A binder for this site on the probable chorismate pyruvate-lyase from Thiotrichales faces a mixed chemical problem. Charged side chains, hydrophobic residues and polar loop segments lie close together, and covering the nonpolar surface risks stripping water from polar groups that then need new partners.

The target sequence is: MKDLFTATWQTMPPQTATWQTPWLLAIGSLTQRLQQVCHHEFKVQVLKHEFISAPIFMSEDLVMPPQARVLQREVLLCDGDKPLVFACSLLPEAALHGRYQELRTLGSRPLGHWIFSEPVLKRQTMLFADLPSSLDLFQNLPTPTVSSLLGRKTLFIGAAHPFLVSEFFLPNLQARSGGQDGA

The starting design, a helical minibinder of 72 residues, is: GAAELADFIFRDPDRRGALFALIYMRLEERGDFEKFQRSVEIARRIRDLYNDGEADPETVGRLFEELMELLA

Modelled complex:
Amino acid sequence: MKDLFTATWQTMPPQTATWQTPWLLAIGSLTQRLQQVCHHEFKVQVLKHEFISAPIFMSEDLVMPPQARVLQREVLLCDGDKPLVFACSLLPEAALHGRYQELRTLGSRPLGHWIFSEPVLKRQTMLFADLPSSLDLFQNLPTPTVSSLLGRKTLFIGAAHPFLVSEFFLPNLQARSGGQDGA
Amino acid sequence: GAAELADFIFRDPDRRGALFALIYMRLEERGDFEKFQRSVEIARRIRDLYNDGEADPETVGRLFEELMELLA
Repeated sequence: MKDLFTATWQTMPPQTATWQTPWLLAIGSLTQRLQQVCHHEFKVQVLKHEFISAPIFMSEDLVMPPQARVLQREVLLCDGDKPLVFACSLLPEAALHGRYQELRTLGSRPLGHWIFSEPVLKRQTMLFADLPSSLDLFQNLPTPTVSSLLGRKTLFIGAAHPFLVSEFFLPNLQARSGGQDGA
Repeated sequence: GAAELADFIFRDPDRRGALFALIYMRLEERGDFEKFQRSVEIARRIRDLYNDGEADPETVGRLFEELMELLA
């Protein structure tokens, strides 16, 4: 998790991006866009959904006191059994009340779809990175076959605290991206 | 100077996190929402300059001095 905060997040997509660029820049519902390119059933595979005591480096994006409780959620967005996107989300517990209380028990429902359908939440920033696939951040991925992964980091505001959503676009998505150079 | 202190803080995720935690706690204590928003904006701007490779000492120094004044 610290890897999200040691990474160099840039305001423009990395120069190494090729077929990933349209995905990195898309501002609509990622879930809907993924469903449009799935060959099989779209599924959310939950890798992690747990509360943690936030390390100090998380205060940078979540704007909260140190040691505050944060919901850490990691999922694979899949076409059948083929993972297309790895998503890592950080949701401060202090914001998970009222209408946001259901996020505590979201299960296999897609968080990005929930956020996109919530009119109060707005995307404040979106930053980009190219990260080594060997990072501990990716240790729970089933088969890292590439040396690096392109990702984006989005901060959503409107709740009592910002929500951080990071998304990394996996190799299986390339074949579903159409027209792009696959080299 | 201010540029050197900013460089020390912004190159390390724990020190950056500590700065943002300080901004939150200091300005929450005072209830000054406008200073809180401006402080976060400045801190994020400095971070983005470092990450984009555009952090020149004069610009970063000036921004960090303004941040320190808001937190004083």

All structures here are generated by a model, and the effects on binding are computed from them rather than measured. Each candidate makes one replacement in the parent sequence, meaning the best binder so far.

The first candidate carries Y24Q, in the binder's second helix, and predicted binding is weaker. Tyr24 rests against the target's Val63, Met64, Pro65 and His161. Glutamine still reaches the first three but loses His161, while a few contacts shift elsewhere. A polar amide probably covers this hydrophobic loop less well than a ring does. The parent sequence keeps tyrosine.

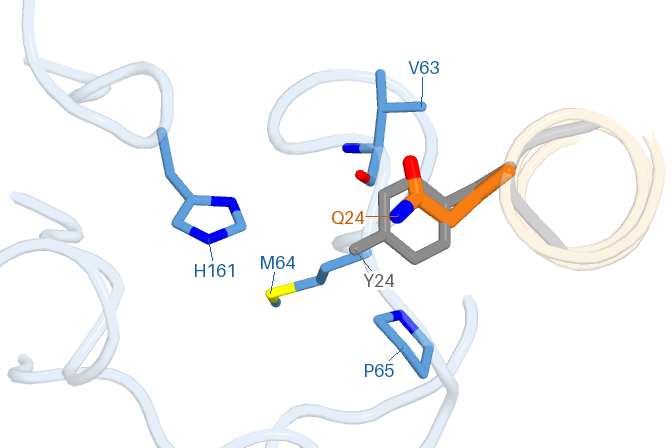
Y24Q is shown with the old side chain in gray, the new one in orange, and target residues Val63, Met64, Pro65 and His161 in blue. Only one of the repeated predictions is pictured each time, with dashes for its possible hydrogen bonds; the text goes by what most predictions agree on, which may be fewer bonds.

R44E, in the third helix, is predicted to destabilize the complex greatly. The binder's Arg44 hydrogen-bonds to the target's Gln124, whereas the glutamate candidate cannot be placed reliably on the target. Losing a long hydrogen-bond donor may matter, as may adding negative charge near the target's Asp61. Arginine stays.

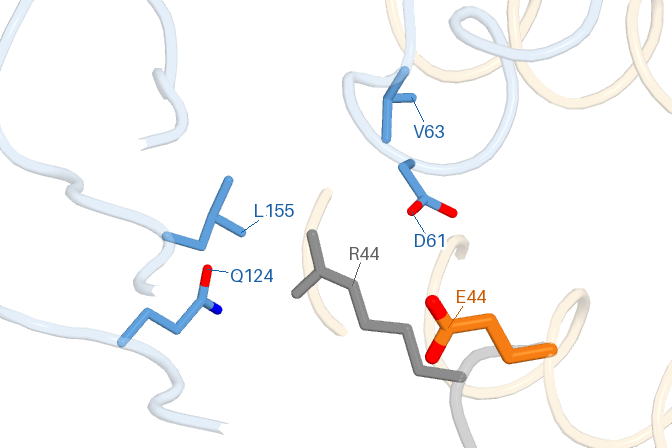
R44E is shown with target residues Asp61, Val63, Gln124 and Leu155.

With L5R, in the first helix, predicted affinity is higher. Neither leucine nor arginine makes a consistent contact with the target, so the contacts do not explain the gain. An effect on the binder's own fold or overall charge is possible. Arg5 becomes part of the parent sequence.

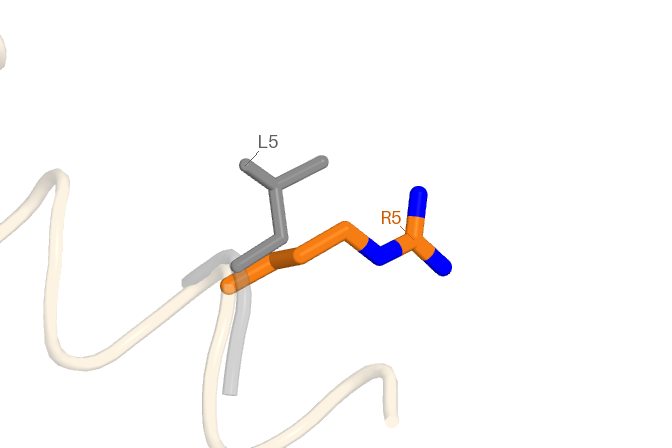
L5R is shown, with no target residue near enough to draw.

R47E, in the third helix, makes the modelled interaction much weaker. The binder's Arg47 forms salt bridges with the target's Glu60 and Asp61. The candidate has no dependable bound arrangement to inspect, but a carboxylate facing this acidic pair would be expected to turn attraction into repulsion. The replacement is dropped.

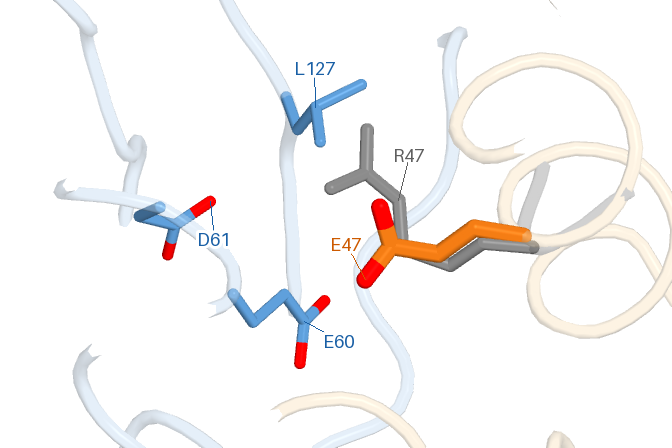
R47E is laid onto the parent's pose, beside target residues Glu60, Asp61 and Leu127.

At the same position, R47Y is predicted to be very harmful. Again the model cannot settle how the binder sits. Tyrosine is large and can donate a hydrogen bond, but it is neutral and cannot replace the salt bridges. This suggests that avoiding repulsion is not enough, and Arg47 remains in the binder.

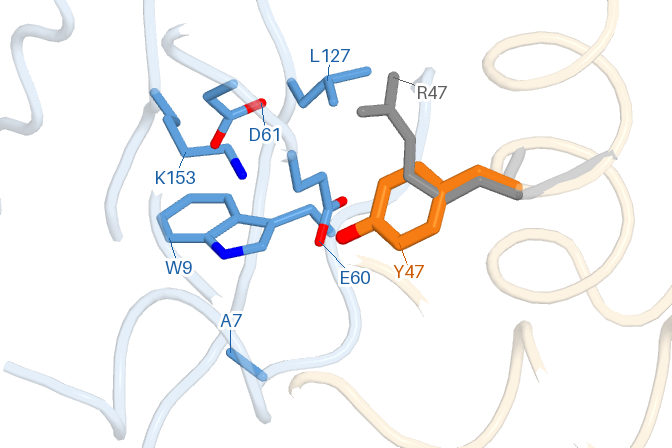
R47Y is laid onto the parent's pose, among target residues Ala7, Trp9, Glu60, Asp61, Leu127 and Lys153.

For M25E, in the second helix, predicted binding is much weaker. The binder's Met25 touches the target's Pro66 in the starting design, but has no consistent partner in the current parent sequence, and glutamate finds none either. Small contact gains elsewhere do not account for the loss. Extra negative charge may be unfavorable against a partly acidic site, though that is conjecture. Methionine is retained.

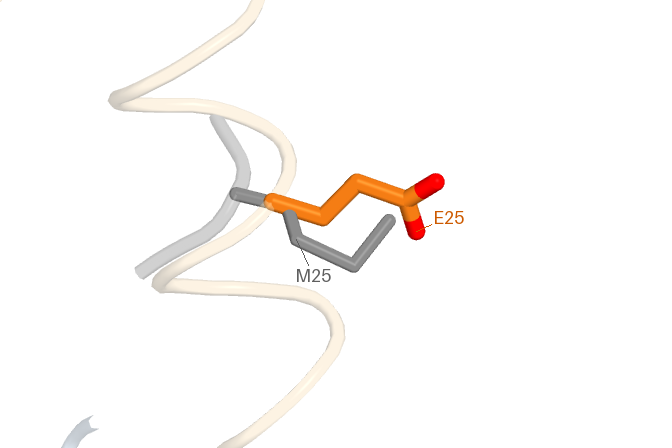
M25E is shown, with no target residue within drawing range.

D14E, early in the second helix, lowers predicted affinity. Both aspartate and glutamate form a salt bridge with the target's Lys2 and lie against its Ile56, so the contacts offer no clear explanation. The longer, more flexible side chain may cost more to hold in place. The binder keeps Asp14.

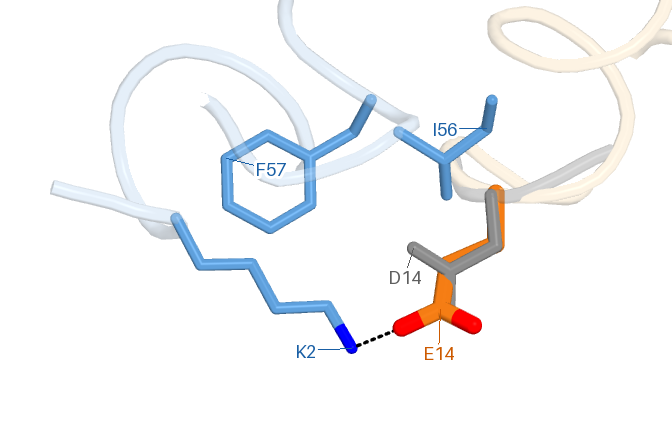
D14E is shown with target residues Lys2, Ile56 and Phe57.

E28K, further along the second helix, is predicted to stabilize the complex. Neither side chain engages the target consistently, but other binder residues gain contacts: Phe20 meets the target's Ser59, the backbone of Ala21 hydrogen-bonds to that serine, and Met25 again touches the target's Pro66. The charge reversal may let this helix settle closer to the acidic surface. Lys28 joins Arg5 in the parent sequence.

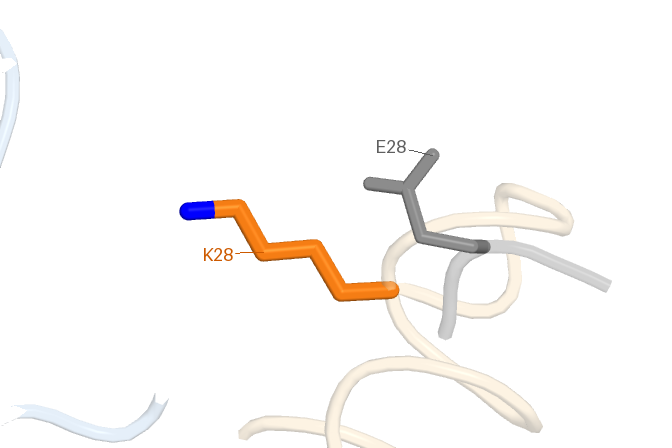
E28K is shown, with no target residue close enough to include.

With Y24F, predicted binding is essentially unchanged. Phenylalanine covers the target's Val63, Met64 and Pro65 just as tyrosine does. Read alongside the glutamine candidate, this suggests that the ring does the useful work and the hydroxyl is dispensable. With no clear gain, the parent sequence keeps Tyr24.

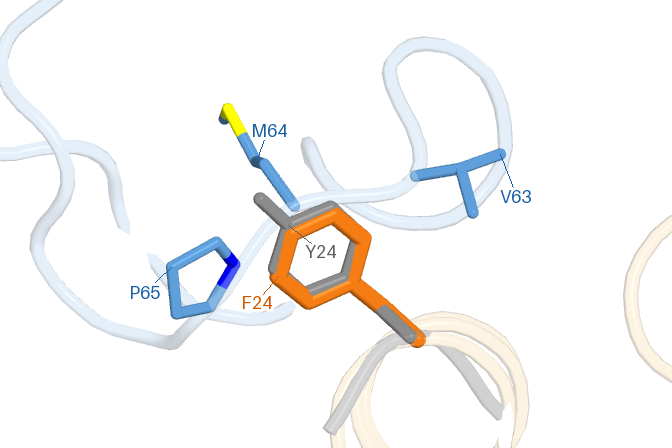
Y24F is shown with target residues Val63, Met64 and Pro65.

R16F, in the second helix, is predicted to be severely harmful. The binder's Arg16 hydrogen-bonds to the backbone of the target's Phe5, and both lies along and forms a salt bridge with its Glu60. The phenylalanine candidate yields no trustworthy placement. Its ring can supply neither polar interaction, which is a plausible reason, and it is set aside.

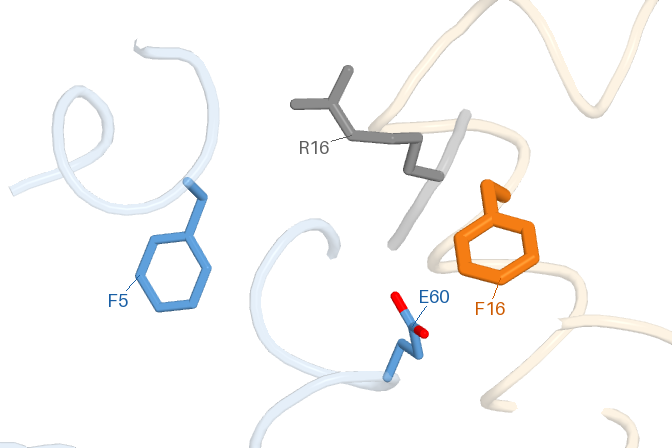
R16F is shown with target residues Phe5 and Glu60.

Under R47I, the modelled interaction gets far weaker. Isoleucine still touches the target's Glu60, but the salt bridges to Glu60 and Asp61 disappear, along with some third-helix contacts to the target's Thr11. Acidic, aromatic and aliphatic replacements all fare badly at this position, which points to a need for positive charge. The parent sequence is unchanged.

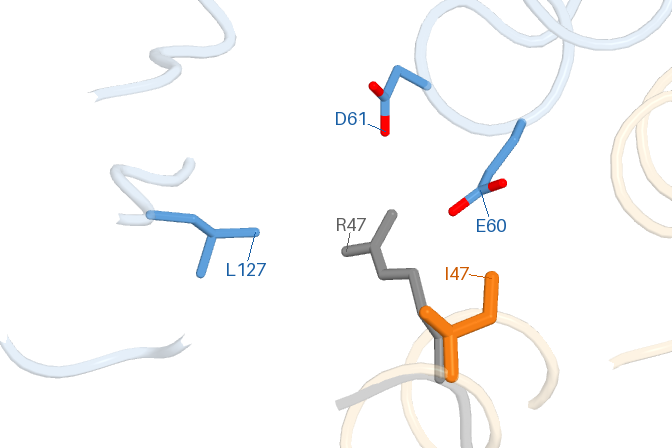
R47I is shown with target residues Glu60, Asp61 and Leu127.

D52P, in the third helix, gives lower predicted affinity. The binder's Asp52 sits against the target's Thr11 and hydrogen-bonds to both its backbone and its side chain. Proline holds no lasting contact, and among other shifts, the binder's Asp48 and Asn51 lose touch with the target's Thr11 and Thr8, respectively. The missing hydrogen bonds probably contribute, and proline may also distort the helix. Aspartate stays.

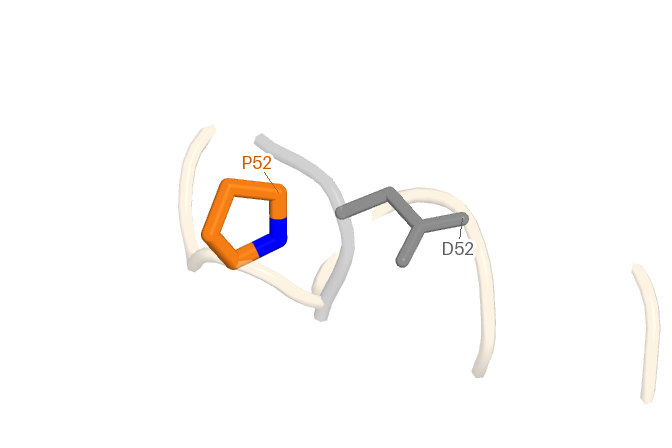
D52P is shown with the old binder laid onto the new pose and no target residue near enough to draw.

P13G, early in the second helix, is predicted to destabilize the complex substantially. The ring of the binder's Pro13 nestles against the target's Phe5 and Thr6, whereas glycine only grazes the target's Phe57 and Glu60. Glycine removes both nonpolar surface and backbone rigidity, and this candidate cannot separate the two effects. Proline is kept.

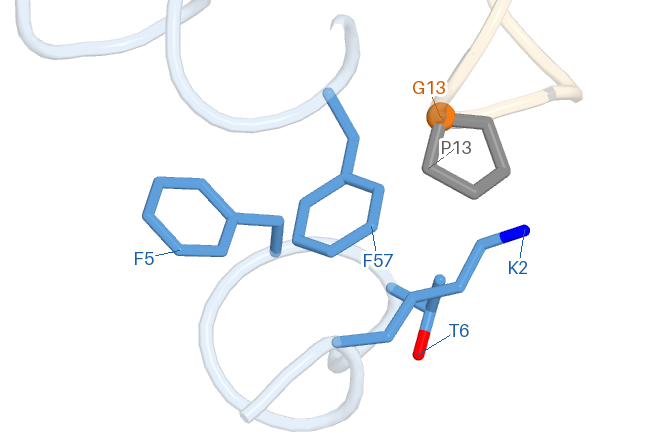
P13G is shown with target residues Lys2, Phe5, Thr6 and Phe57.

With R16V, predicted binding is far weaker. Valine remains against the target's Glu60 but offers neither the salt bridge to it nor the hydrogen bond to the Phe5 backbone. The binder's Pro13, Asn51 and Asp52 also lose some packing. Valine's poor fit in helices could add to the cost, and the replacement is not adopted.

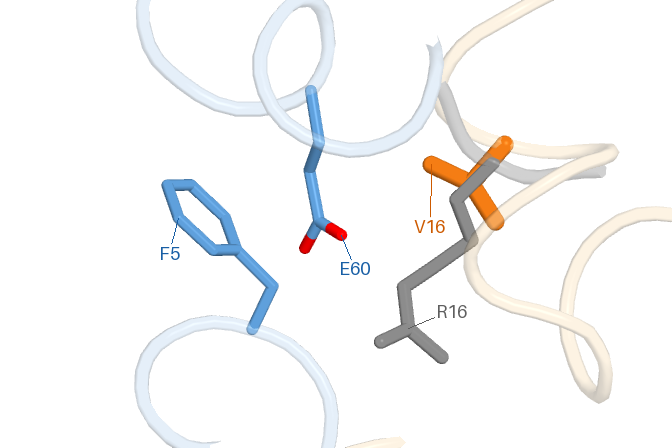
R16V is shown with target residues Phe5 and Glu60.

R16A sharply lowers predicted affinity. Alanine touches the target's Glu60 but lacks the same polar bonds, and the binder's Arg47 loses its own salt bridge to that glutamate. New packing against the target's Val63 does not compensate. Since alanine suits helices well, the likeliest cause shared by the phenylalanine, valine and alanine candidates is the loss of arginine's charged, hydrogen-bonding tip. The binder retains Arg16.

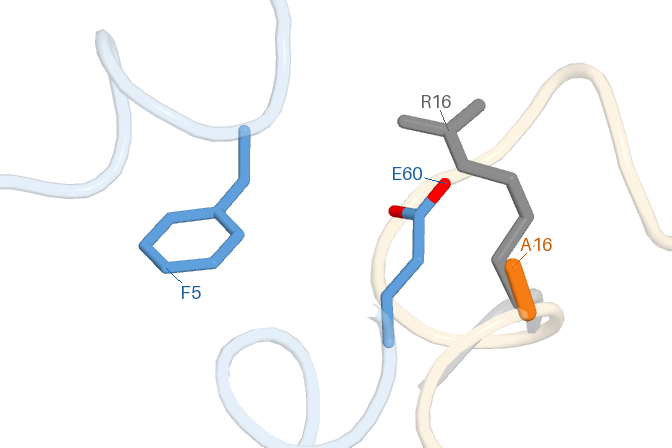
R16A is shown with target residues Phe5 and Glu60.

F20N, in the second helix, leaves the modelled interaction much weaker. The binder's Phe20 lies over the target's Ser59 and Glu60. Asparagine hydrogen-bonds to the backbone of both and touches the target's Ser59 and Val63, so the contacts alone might suggest a gain. However, such hydrogen bonds largely replace bonds to water, and they may not repay the loss of a broad aromatic surface. Phenylalanine stays.

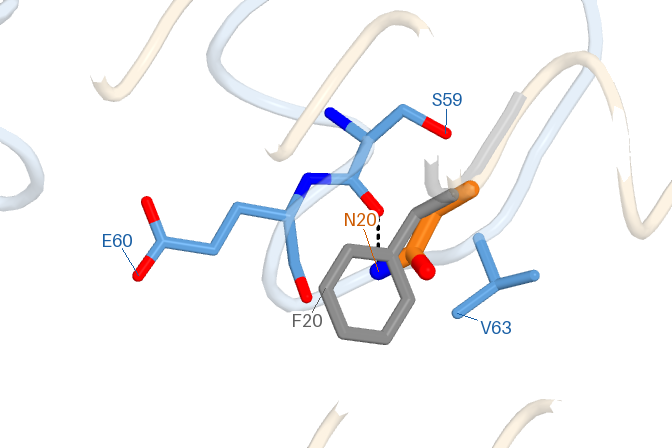
F20N is shown with target residues Ser59, Glu60 and Val63.

The best design overall carries L5R and E28K. Its predicted binding is much stronger than that of the starting design, and its interface is modelled with confidence.

Its sequence is: GAAERADFIFRDPDRRGALFALIYMRLKERGDFEKFQRSVEIARRIRDLYNDGEADPETVGRLFEELMELLA

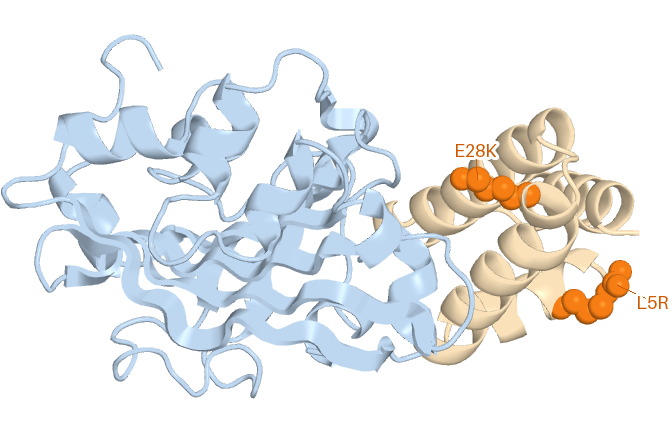
The whole final complex is shown with the target in pale blue, the binder in pale orange, and the side chains that differ from the start as orange spheres.

The predictions favor a binder that meets the target's Glu60 with arginine at position 16, both Glu60 and Asp61 with arginine at 47, and Gln124 with arginine at 44. They also favor aromatic rings on the binder: phenylalanine at 20, over the target's Ser59 and Glu60, and tyrosine or phenylalanine at 24, over its loop from Val63 to Pro65. Binder position 13 does better with proline against the target's Phe5 and Thr6, and positions 14 and 52 with aspartate, paired with the target's Lys2 and Thr11 respectively.

Away from direct contact, the predictions favor positive side chains at binder positions 5 and 28. They argue against glutamate at 25, 44 or 47, neutral substitutes for the arginines at 16 and 47, amides in place of the aromatic rings, a longer acid at 14, glycine at 13 and proline at 52.